# Fitting an antibody to a YcgL domain

An exposed sheet bordered by acidic side chains poses a double problem for a binder. Covering its nonpolar surface releases water, which is favorable, but covering a carboxylate is costly unless a hydrogen bond donor or a positive charge takes the water's place. Such a site occurs on our target, a YcgL domain-containing protein from Planctomycetota.

Target sequence: MQPFHVYLYGPSQGPIATSFEDAADRLEQEPRLHFEPDGSFVWSLDAKEQIYGMLYDAQQQLQYVDLQGHCRLEIWQRLIVAIAGESADKCEVMVIPSRELKDLQAFERSKWGPLD

Starting antibody Fv: VH: QVQLVESGGGVVRPGRSLRLSCAASGFTDVINWDNWVRQAPGKGLEWVAYINFAGGSKYYRDSVKGRFTISRDDSKNTLYLQMNSLRTEDTAVYYCARFIFIAVDDDDNSEYTDVWGLGTTVTVSS VL: DIVMTQSPLSLSVTPGEPASISCRSSQSVARSGRKSYLDWYLQKPGHSPQLLIYLASKRASGVPDRFSGSGSGTEYTLKISRVEAEDVGVYYCMQRFQGPSTFGQGTKLEIK

Predicted starting complex, target first:
Amino acid sequence: MQPFHVYLYGPSQGPIATSFEDAADRLEQEPRLHFEPDGSFVWSLDAKEQIYGMLYDAQQQLQYVDLQGHCRLEIWQRLIVAIAGESADKCEVMVIPSRELKDLQAFERSKWGPLD
Amino acid sequence: QVQLVESGGGVVRPGRSLRLSCAASGFTDVINWDNWVRQAPGKGLEWVAYINFAGGSKYYRDSVKGRFTISRDDSKNTLYLQMNSLRTEDTAVYYCARFIFIAVDDDDNSEYTDVWGLGTTVTVSS
Amino acid sequence: DIVMTQSPLSLSVTPGEPASISCRSSQSVARSGRKSYLDWYLQKPGHSPQLLIYLASKRASGVPDRFSGSGSGTEYTLKISRVEAEDVGVYYCMQRFQGPSTFGQGTKLEIK
Repeated sequence: MQPFHVYLYGPSQGPIATSFEDAADRLEQEPRLHFEPDGSFVWSLDAKEQIYGMLYDAQQQLQYVDLQGHCRLEIWQRLIVAIAGESADKCEVMVIPSRELKDLQAFERSKWGPLD
Repeated sequence: QVQLVESGGGVVRPGRSLRLSCAASGFTDVINWDNWVRQAPGKGLEWVAYINFAGGSKYYRDSVKGRFTISRDDSKNTLYLQMNSLRTEDTAVYYCARFIFIAVDDDDNSEYTDVWGLGTTVTVSS
Repeated sequence: DIVMTQSPLSLSVTPGEPASISCRSSQSVARSGRKSYLDWYLQKPGHSPQLLIYLASKRASGVPDRFSGSGSGTEYTLKISRVEAEDVGVYYCMQRFQGPSTFGQGTKLEIK
């Protein structure tokens, strides 16, 4: 699995359409995910599959999420739903350090290959 | 095998500065939550400062805000506490404490655990 | 700041008997119906503190199952089902739900 480092945004590098509190509530419920009240978390599935992140909020909205790690596509998709809820399919990613912007499907194709 | 070692304590007059260091060794993970906790002679534990692995959150107890700064240097595996404008009330043993989440093969055995140093003594006296 | 209040502040216990320590917070240390960010620590004489219980009820690594934690909202309890000589020390509750984190006053446990 190839590692990633991204910032997760809502549309047009805008806020994700959810609150910090709602995202925290969904993340706290994920098995094997350790969430701290400051918005930092680690999701450890085994020694070879781990994701960590930091939620950044302002003005009562989740502004972006810093995500690093490596995982299967299924786990990535579950994570984005846990963070963004019903807004998951509208999220965009900025790849770090290049700062290249991709919609979610383009990013997933680039990391997990063609969806045949 | 994991270890935290504090250094930089000493005896100083009020108004002076000290910098505490906490050297970490034996850790294979960079995902951790670091704290400074102090204990005045004969007293209970008092939380002083916190920093998460991302550096995105730092918290301080009110009595040290503006005087103390927590920081990390991940390239040296070292946690710092810069203490300025020291007061007699700051006299204590200072511990560094690191918290980590360990994944294990069985989901029921995944765990949050702590590592503490032995402490370094700061004495502020006229 | 969230104030943590422990009761009792001192316990004297016959070996083999149970002990119970209460911790009350000035406000909730959990989201409604969710995990409580309430930990328990033991500081043995002459030693650094060590984590016993995290998230109100989960035992830290290597902690015997005679230690248990419970509670929700603002009321929490640490229980030791059968006190042993090695359990001597000062017990602290601590919240990390809201920065700054805060400890209770401590409860000293002694053997009769």

Binder residues are labelled heavy or light and numbered sequentially along each chain; all other residues belong to the target. Each step edits the best design so far, called the reference. All structures are computed, and outcomes come from comparing modelled interfaces rather than from measurement.

## Step 1. Light R34K

The binder bearing light R34K is predicted to engage the target about as tightly as the starting design does. In CDR-L1, light Arg34 forms a salt bridge with target Asp25 and rests against Gln29. Lysine keeps the charge but only grazes these residues, which suggests that the bridge contributes little. The reference is unchanged.

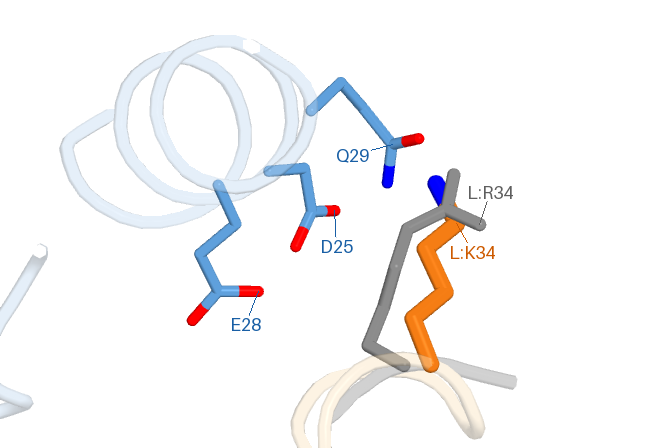
Light R34K near target Asp25, Glu28 and Gln29, with the old side chain gray, the new one orange and target residues blue. These views use one predicted model apiece and draw its polar contacts as dashes; the text follows the consensus of the predictions, so the two can differ.

## Step 2. Light F97L

The modelled interface after light F97L is plausibly more stable. Light Phe97, in CDR-L3, hardly meets target Pro37, whereas leucine settles against it. A branched aliphatic side chain may fit the proline ring better than a flat aromatic one.

The heavy chain adjusts too, so the gain may not be wholly local. Heavy Phe101 reaches target Leu33, and heavy Asp108 and heavy Ser110 gain hydrogen bonds to Arg32 and the Ser44 backbone, respectively, while some packing at target Ser40 and Ser44 is lost. This variant becomes the reference.

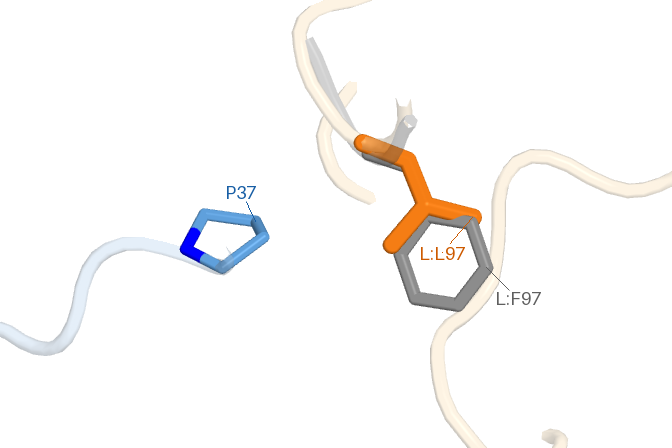
Light F97L beside target Pro37.

## Step 3. Heavy S57Y

With heavy S57Y, predicted affinity goes sharply down. Heavy Ser57, in CDR-H2, hydrogen bonds to target Asp38. Tyrosine still touches the aspartate but loses that bond, and heavy Phe101 leaves target Leu33. The ring is probably too bulky here, carrying its hydroxyl past the carboxylate. Serine is retained.

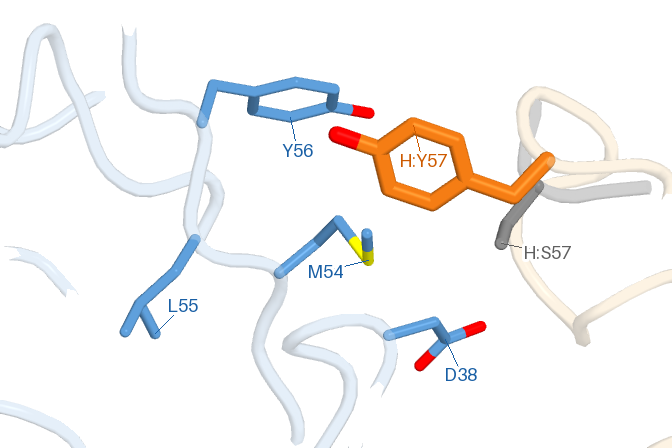
Heavy S57Y with target Asp38, Met54, Leu55 and Tyr56.

## Step 4. Light R34N

The light R34N variant is expected to bind about as well as the reference. In the current model, light Arg34 only brushes target Asp25 and Gln29. Asparagine gives up the charge and hydrogen bonds to Glu28. Taken with the lysine result, this suggests a position tolerant of different polar side chains. The edit is not carried forward.

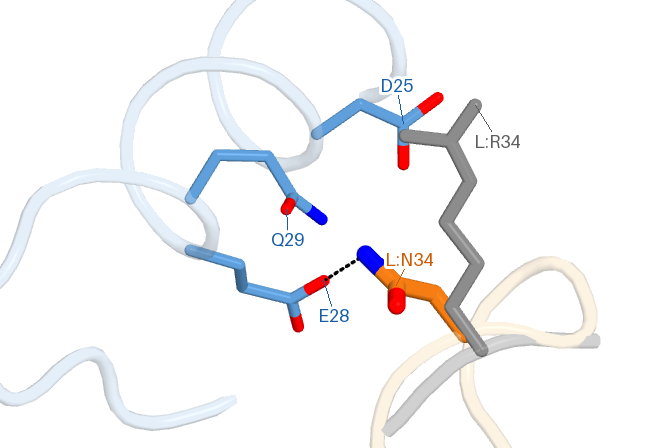
Light R34N near target Asp25, Glu28 and Gln29.

## Step 5. Light K35Y + Y37Q

The predicted interaction between the target and the light K35Y + Y37Q variant suffers greatly. In CDR-L1, light Lys35 hydrogen bonds to the backbone of target Glu28, while light Tyr37 bonds to the Glu28 side chain and the Phe35 backbone. Their replacements still touch Glu28 and Pro37 but make none of these bonds, and light Leu97 loses Pro37. The broken polar network is a likely cause, although the cost cannot be divided between the edits. Both are discarded.

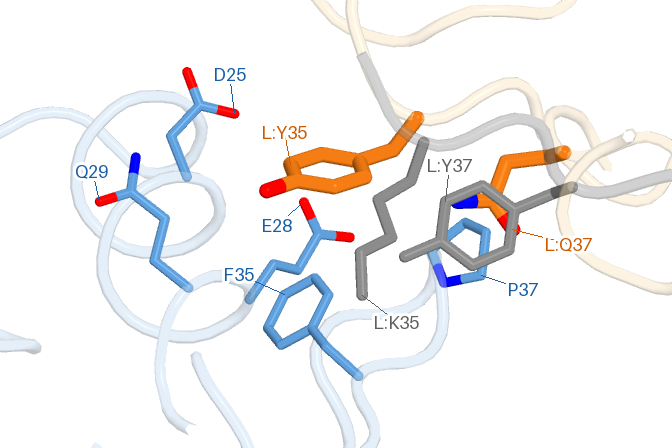
Light K35Y + Y37Q with target Asp25, Glu28, Gln29, Phe35 and Pro37.

## Step 6. Light R31N

The binder bearing light R31N is predicted to engage the target far less tightly than the reference does. Light Arg31, in CDR-L1, lies against a target helix at Ala24 and forms salt bridges with Asp25 and Glu28. With asparagine, the antibody shifts position, leaving this residue in faint contact with target Glu92 and the stretch from Leu101 to Asp103. The long, cationic side chain appears to hold the loop on the acidic helix, and it stays.

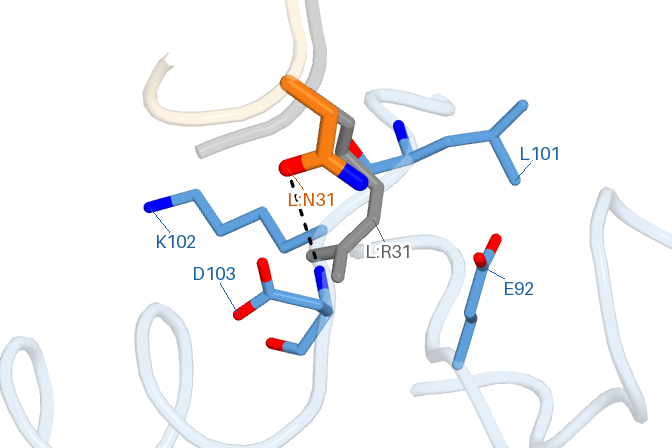
Light R31N near target Glu92, Leu101, Lys102 and Asp103, with the old binder laid onto the new pose.

## Step 7. Light K35E + R96G

After light K35E + R96G, the interface is predicted to be much less stable. In the reference, light Lys35 bonds to the backbone of target Glu28, and light Arg96, in CDR-L3, pairs with Glu36. The variant cannot be placed reliably on the target, so its contacts are unknown. Reversing one positive charge and deleting another plausibly suits this acidic surface poorly, but the effects are not separable. Neither edit is kept.

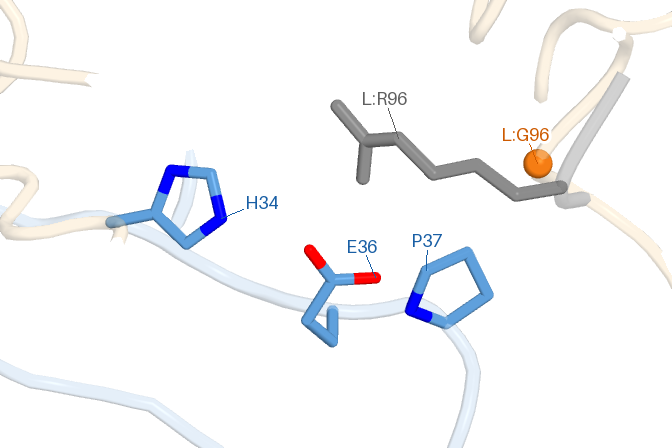
Light R96G near target His34, Glu36 and Pro37, with the variant laid onto the earlier design's pose.

## Step 8. Heavy D105L

Heavy D105L leaves predicted affinity roughly flat. Neither aspartate nor leucine makes a lasting target contact from this CDR-H3 position, which may explain why so large a chemical change matters so little. Light Arg31 gains packing against target Asp25 without evident benefit. The reference stands.

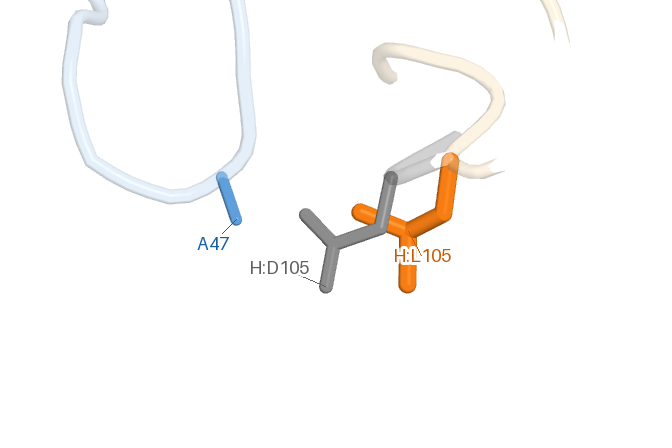
Heavy D105L with target Ala47.

## Step 9. Heavy I31F

The heavy I31F variant should, by prediction, bind more tightly than the reference. Heavy Ile31, in CDR-H1, lies against target Val42 and Tyr52 on the sheet. Of these, phenylalanine keeps only Tyr52. Contact between aromatic rings may be favorable, but the contacts alone do not explain the gain. The edit joins light F97L in the reference.

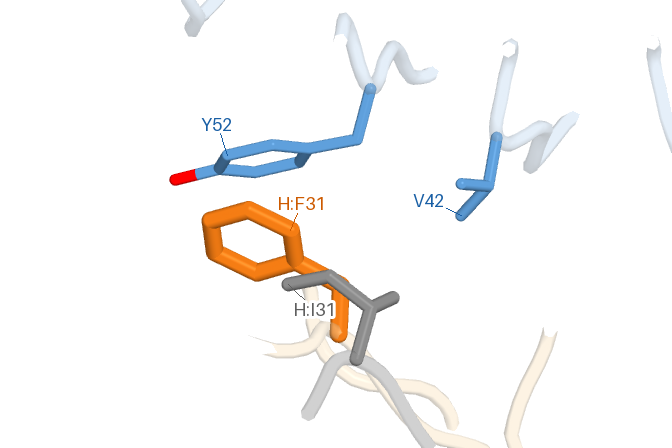
Heavy I31F beside target Val42 and Tyr52.

## Step 10. Heavy W33N

With heavy W33N, the computed interaction suffers severely. Heavy Trp33, in CDR-H1, covers target His34, Glu36 and Val42 and hydrogen bonds to Ser40. Asparagine scarcely reaches Glu36 and Ser40, and heavy Phe101 loses target Arg32 and Leu33. Extra packing by heavy Phe31 does not compensate. The indole seems to matter because it combines a broad surface with a well-placed donor, and tryptophan remains.

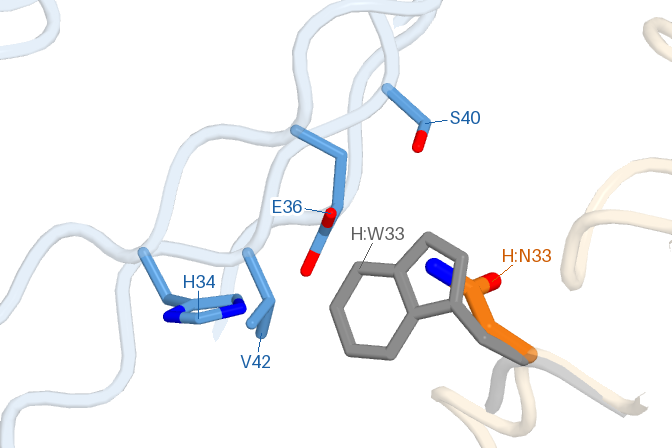
Heavy W33N with target His34, Glu36, Ser40 and Val42.

## Step 11. Heavy F101H

The binder bearing heavy F101H is expected to hold the target far less tightly than the reference does. From CDR-H3, heavy Phe101 nestles among target Arg32, Leu33, His34, Val42 and Ser44. The histidine variant yields no trustworthy arrangement of the complex. A smaller, more polar ring presumably fills this patch poorly and costs more to strip of water. The edit is dropped.

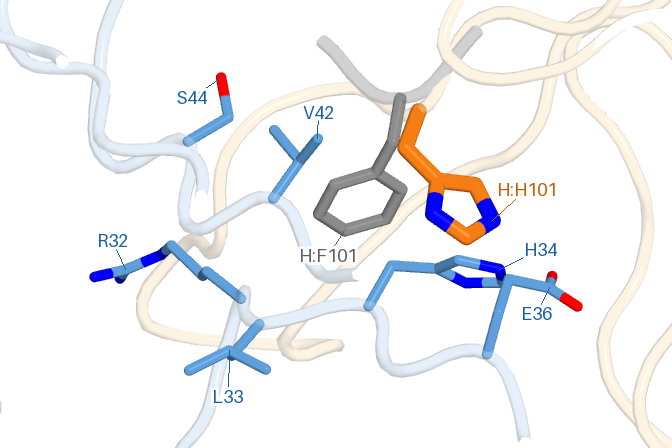
Heavy F101H among target Arg32, Leu33, His34, Glu36, Val42 and Ser44, with the variant laid onto the earlier design's pose.

## Step 12. Light R96Y

The modelled interface after light R96Y is plausibly less stable. Tyrosine lies against target Glu36 but cannot reproduce the salt bridge made by light Arg96, and several heavy chain contacts on the sheet rearrange. Covering this carboxylate appears to be a poor substitute for pairing its charge. The reference keeps arginine.

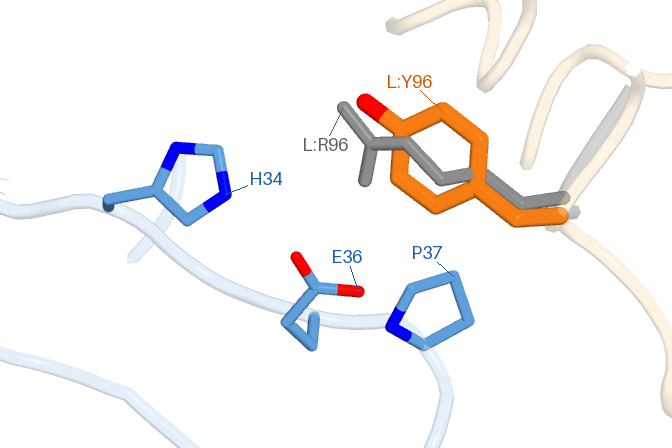
Light R96Y near target His34, Glu36 and Pro37.

## Step 13. Heavy F101N

With heavy F101N, predicted affinity falls steeply. A small amide replaces the ring that spans target Leu33, His34, Val42 and their neighbors, and again the antibody has no reliable placement. Histidine and asparagine together point to a need for hydrophobic bulk at this position. Phenylalanine stays.

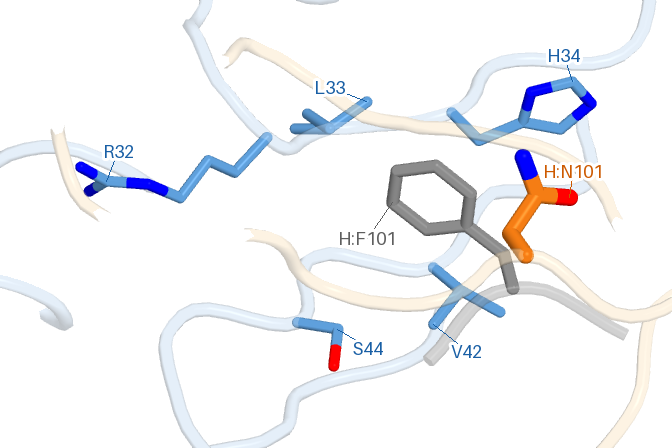
Heavy F101N among target Arg32, Leu33, His34, Val42 and Ser44, with the variant laid onto the earlier design's pose.

## Step 14. Heavy I102H + light S101R

The heavy I102H + light S101R variant is expected to bind more tightly than the reference. Light Ser101, in CDR-L3, has no consistent target contact, whereas arginine reaches target Glu36 and forms a salt bridge alongside light Arg96. In CDR-H3, heavy Ile102 skims Ser44 and Gln50, and histidine skims only Ser44. At target Asp38, heavy Asn52 gains packing and heavy Ser57 loses its hydrogen bond.

The new salt bridge is a chemically reasonable explanation, but neither edit is tested alone, so the credit belongs to the pair. Both enter the reference.

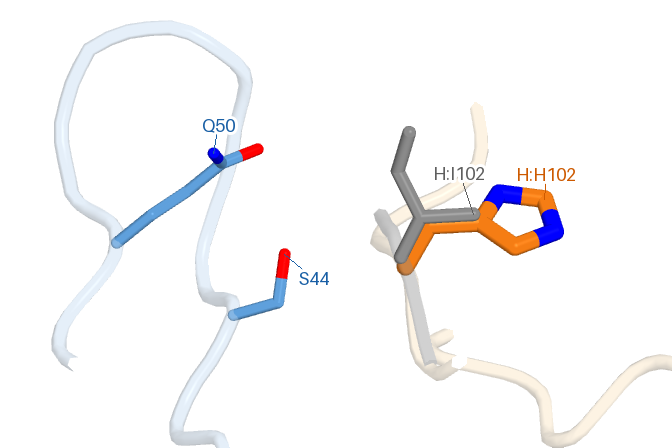
Heavy I102H with target Ser44 and Gln50.

## Step 15. Heavy D29E + N52D

The predicted interaction between the target and the heavy D29E + N52D variant suffers. Heavy Asp29, in CDR-H1, hydrogen bonds to target Tyr52; the longer glutamate loses this bond and merely grazes Gln50. Heavy Asn52, in CDR-H2, hydrogen bonds to target Asp38, whereas aspartate sets a negative charge beside that carboxylate. Lost bonds and repulsion may both contribute, and neither edit is adopted.

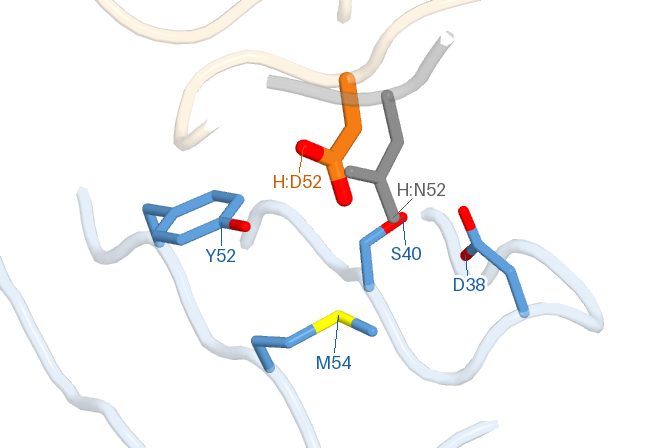
Heavy N52D with target Asp38, Ser40, Tyr52 and Met54.

## The resulting design

The best design overall is the reference from step 14, carrying heavy I31F + I102H and light F97L + S101R. It is predicted to bind far better than the starting antibody, and its interface is modelled with confidence.

Final sequence: VH: QVQLVESGGGVVRPGRSLRLSCAASGFTDVFNWDNWVRQAPGKGLEWVAYINFAGGSKYYRDSVKGRFTISRDDSKNTLYLQMNSLRTEDTAVYYCARFIFHAVDDDDNSEYTDVWGLGTTVTVSS VL: DIVMTQSPLSLSVTPGEPASISCRSSQSVARSGRKSYLDWYLQKPGHSPQLLIYLASKRASGVPDRFSGSGSGTEYTLKISRVEAEDVGVYYCMQRLQGPRTFGQGTKLEIK

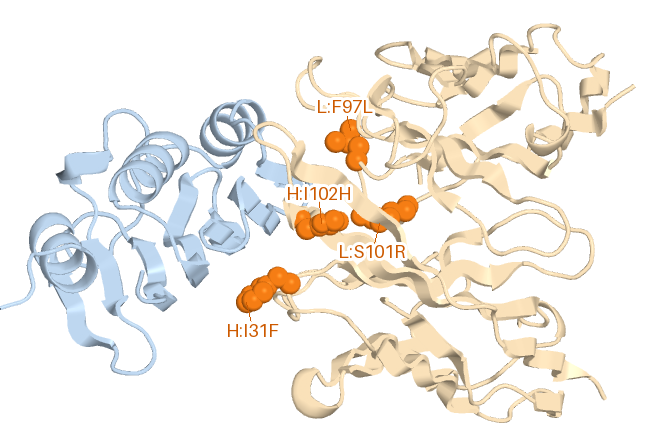
The whole final complex, with the target pale blue, the binder pale orange and side chains that differ from the start as orange spheres.

## What this target wants from a binder

Over the sheet, the predictions favor large aromatic side chains: heavy Trp33 and heavy Phe101 around target His34 and Val42, and heavy Phe31 against Tyr52. At target Pro37, they prefer light Leu97 to phenylalanine.

Around the acidic residues, they favor positive charges and hydrogen bond donors. Light Arg31 pairs with target Asp25 and Glu28, and light Arg96 with Glu36. Light Lys35 and light Tyr37 at Glu28, light Arg101 at Glu36 and heavy Asn52 at Asp38 fit the same pattern, although the evidence for them comes from paired edits. Light position 34 and heavy position 105 tolerate the replacements tried.

The predictions argue against smaller polar residues at heavy positions 33 and 101, a bulky ring in place of heavy Ser57, neutral replacements for light Arg31 or light Arg96, and probably any new negative charge facing the target's carboxylates.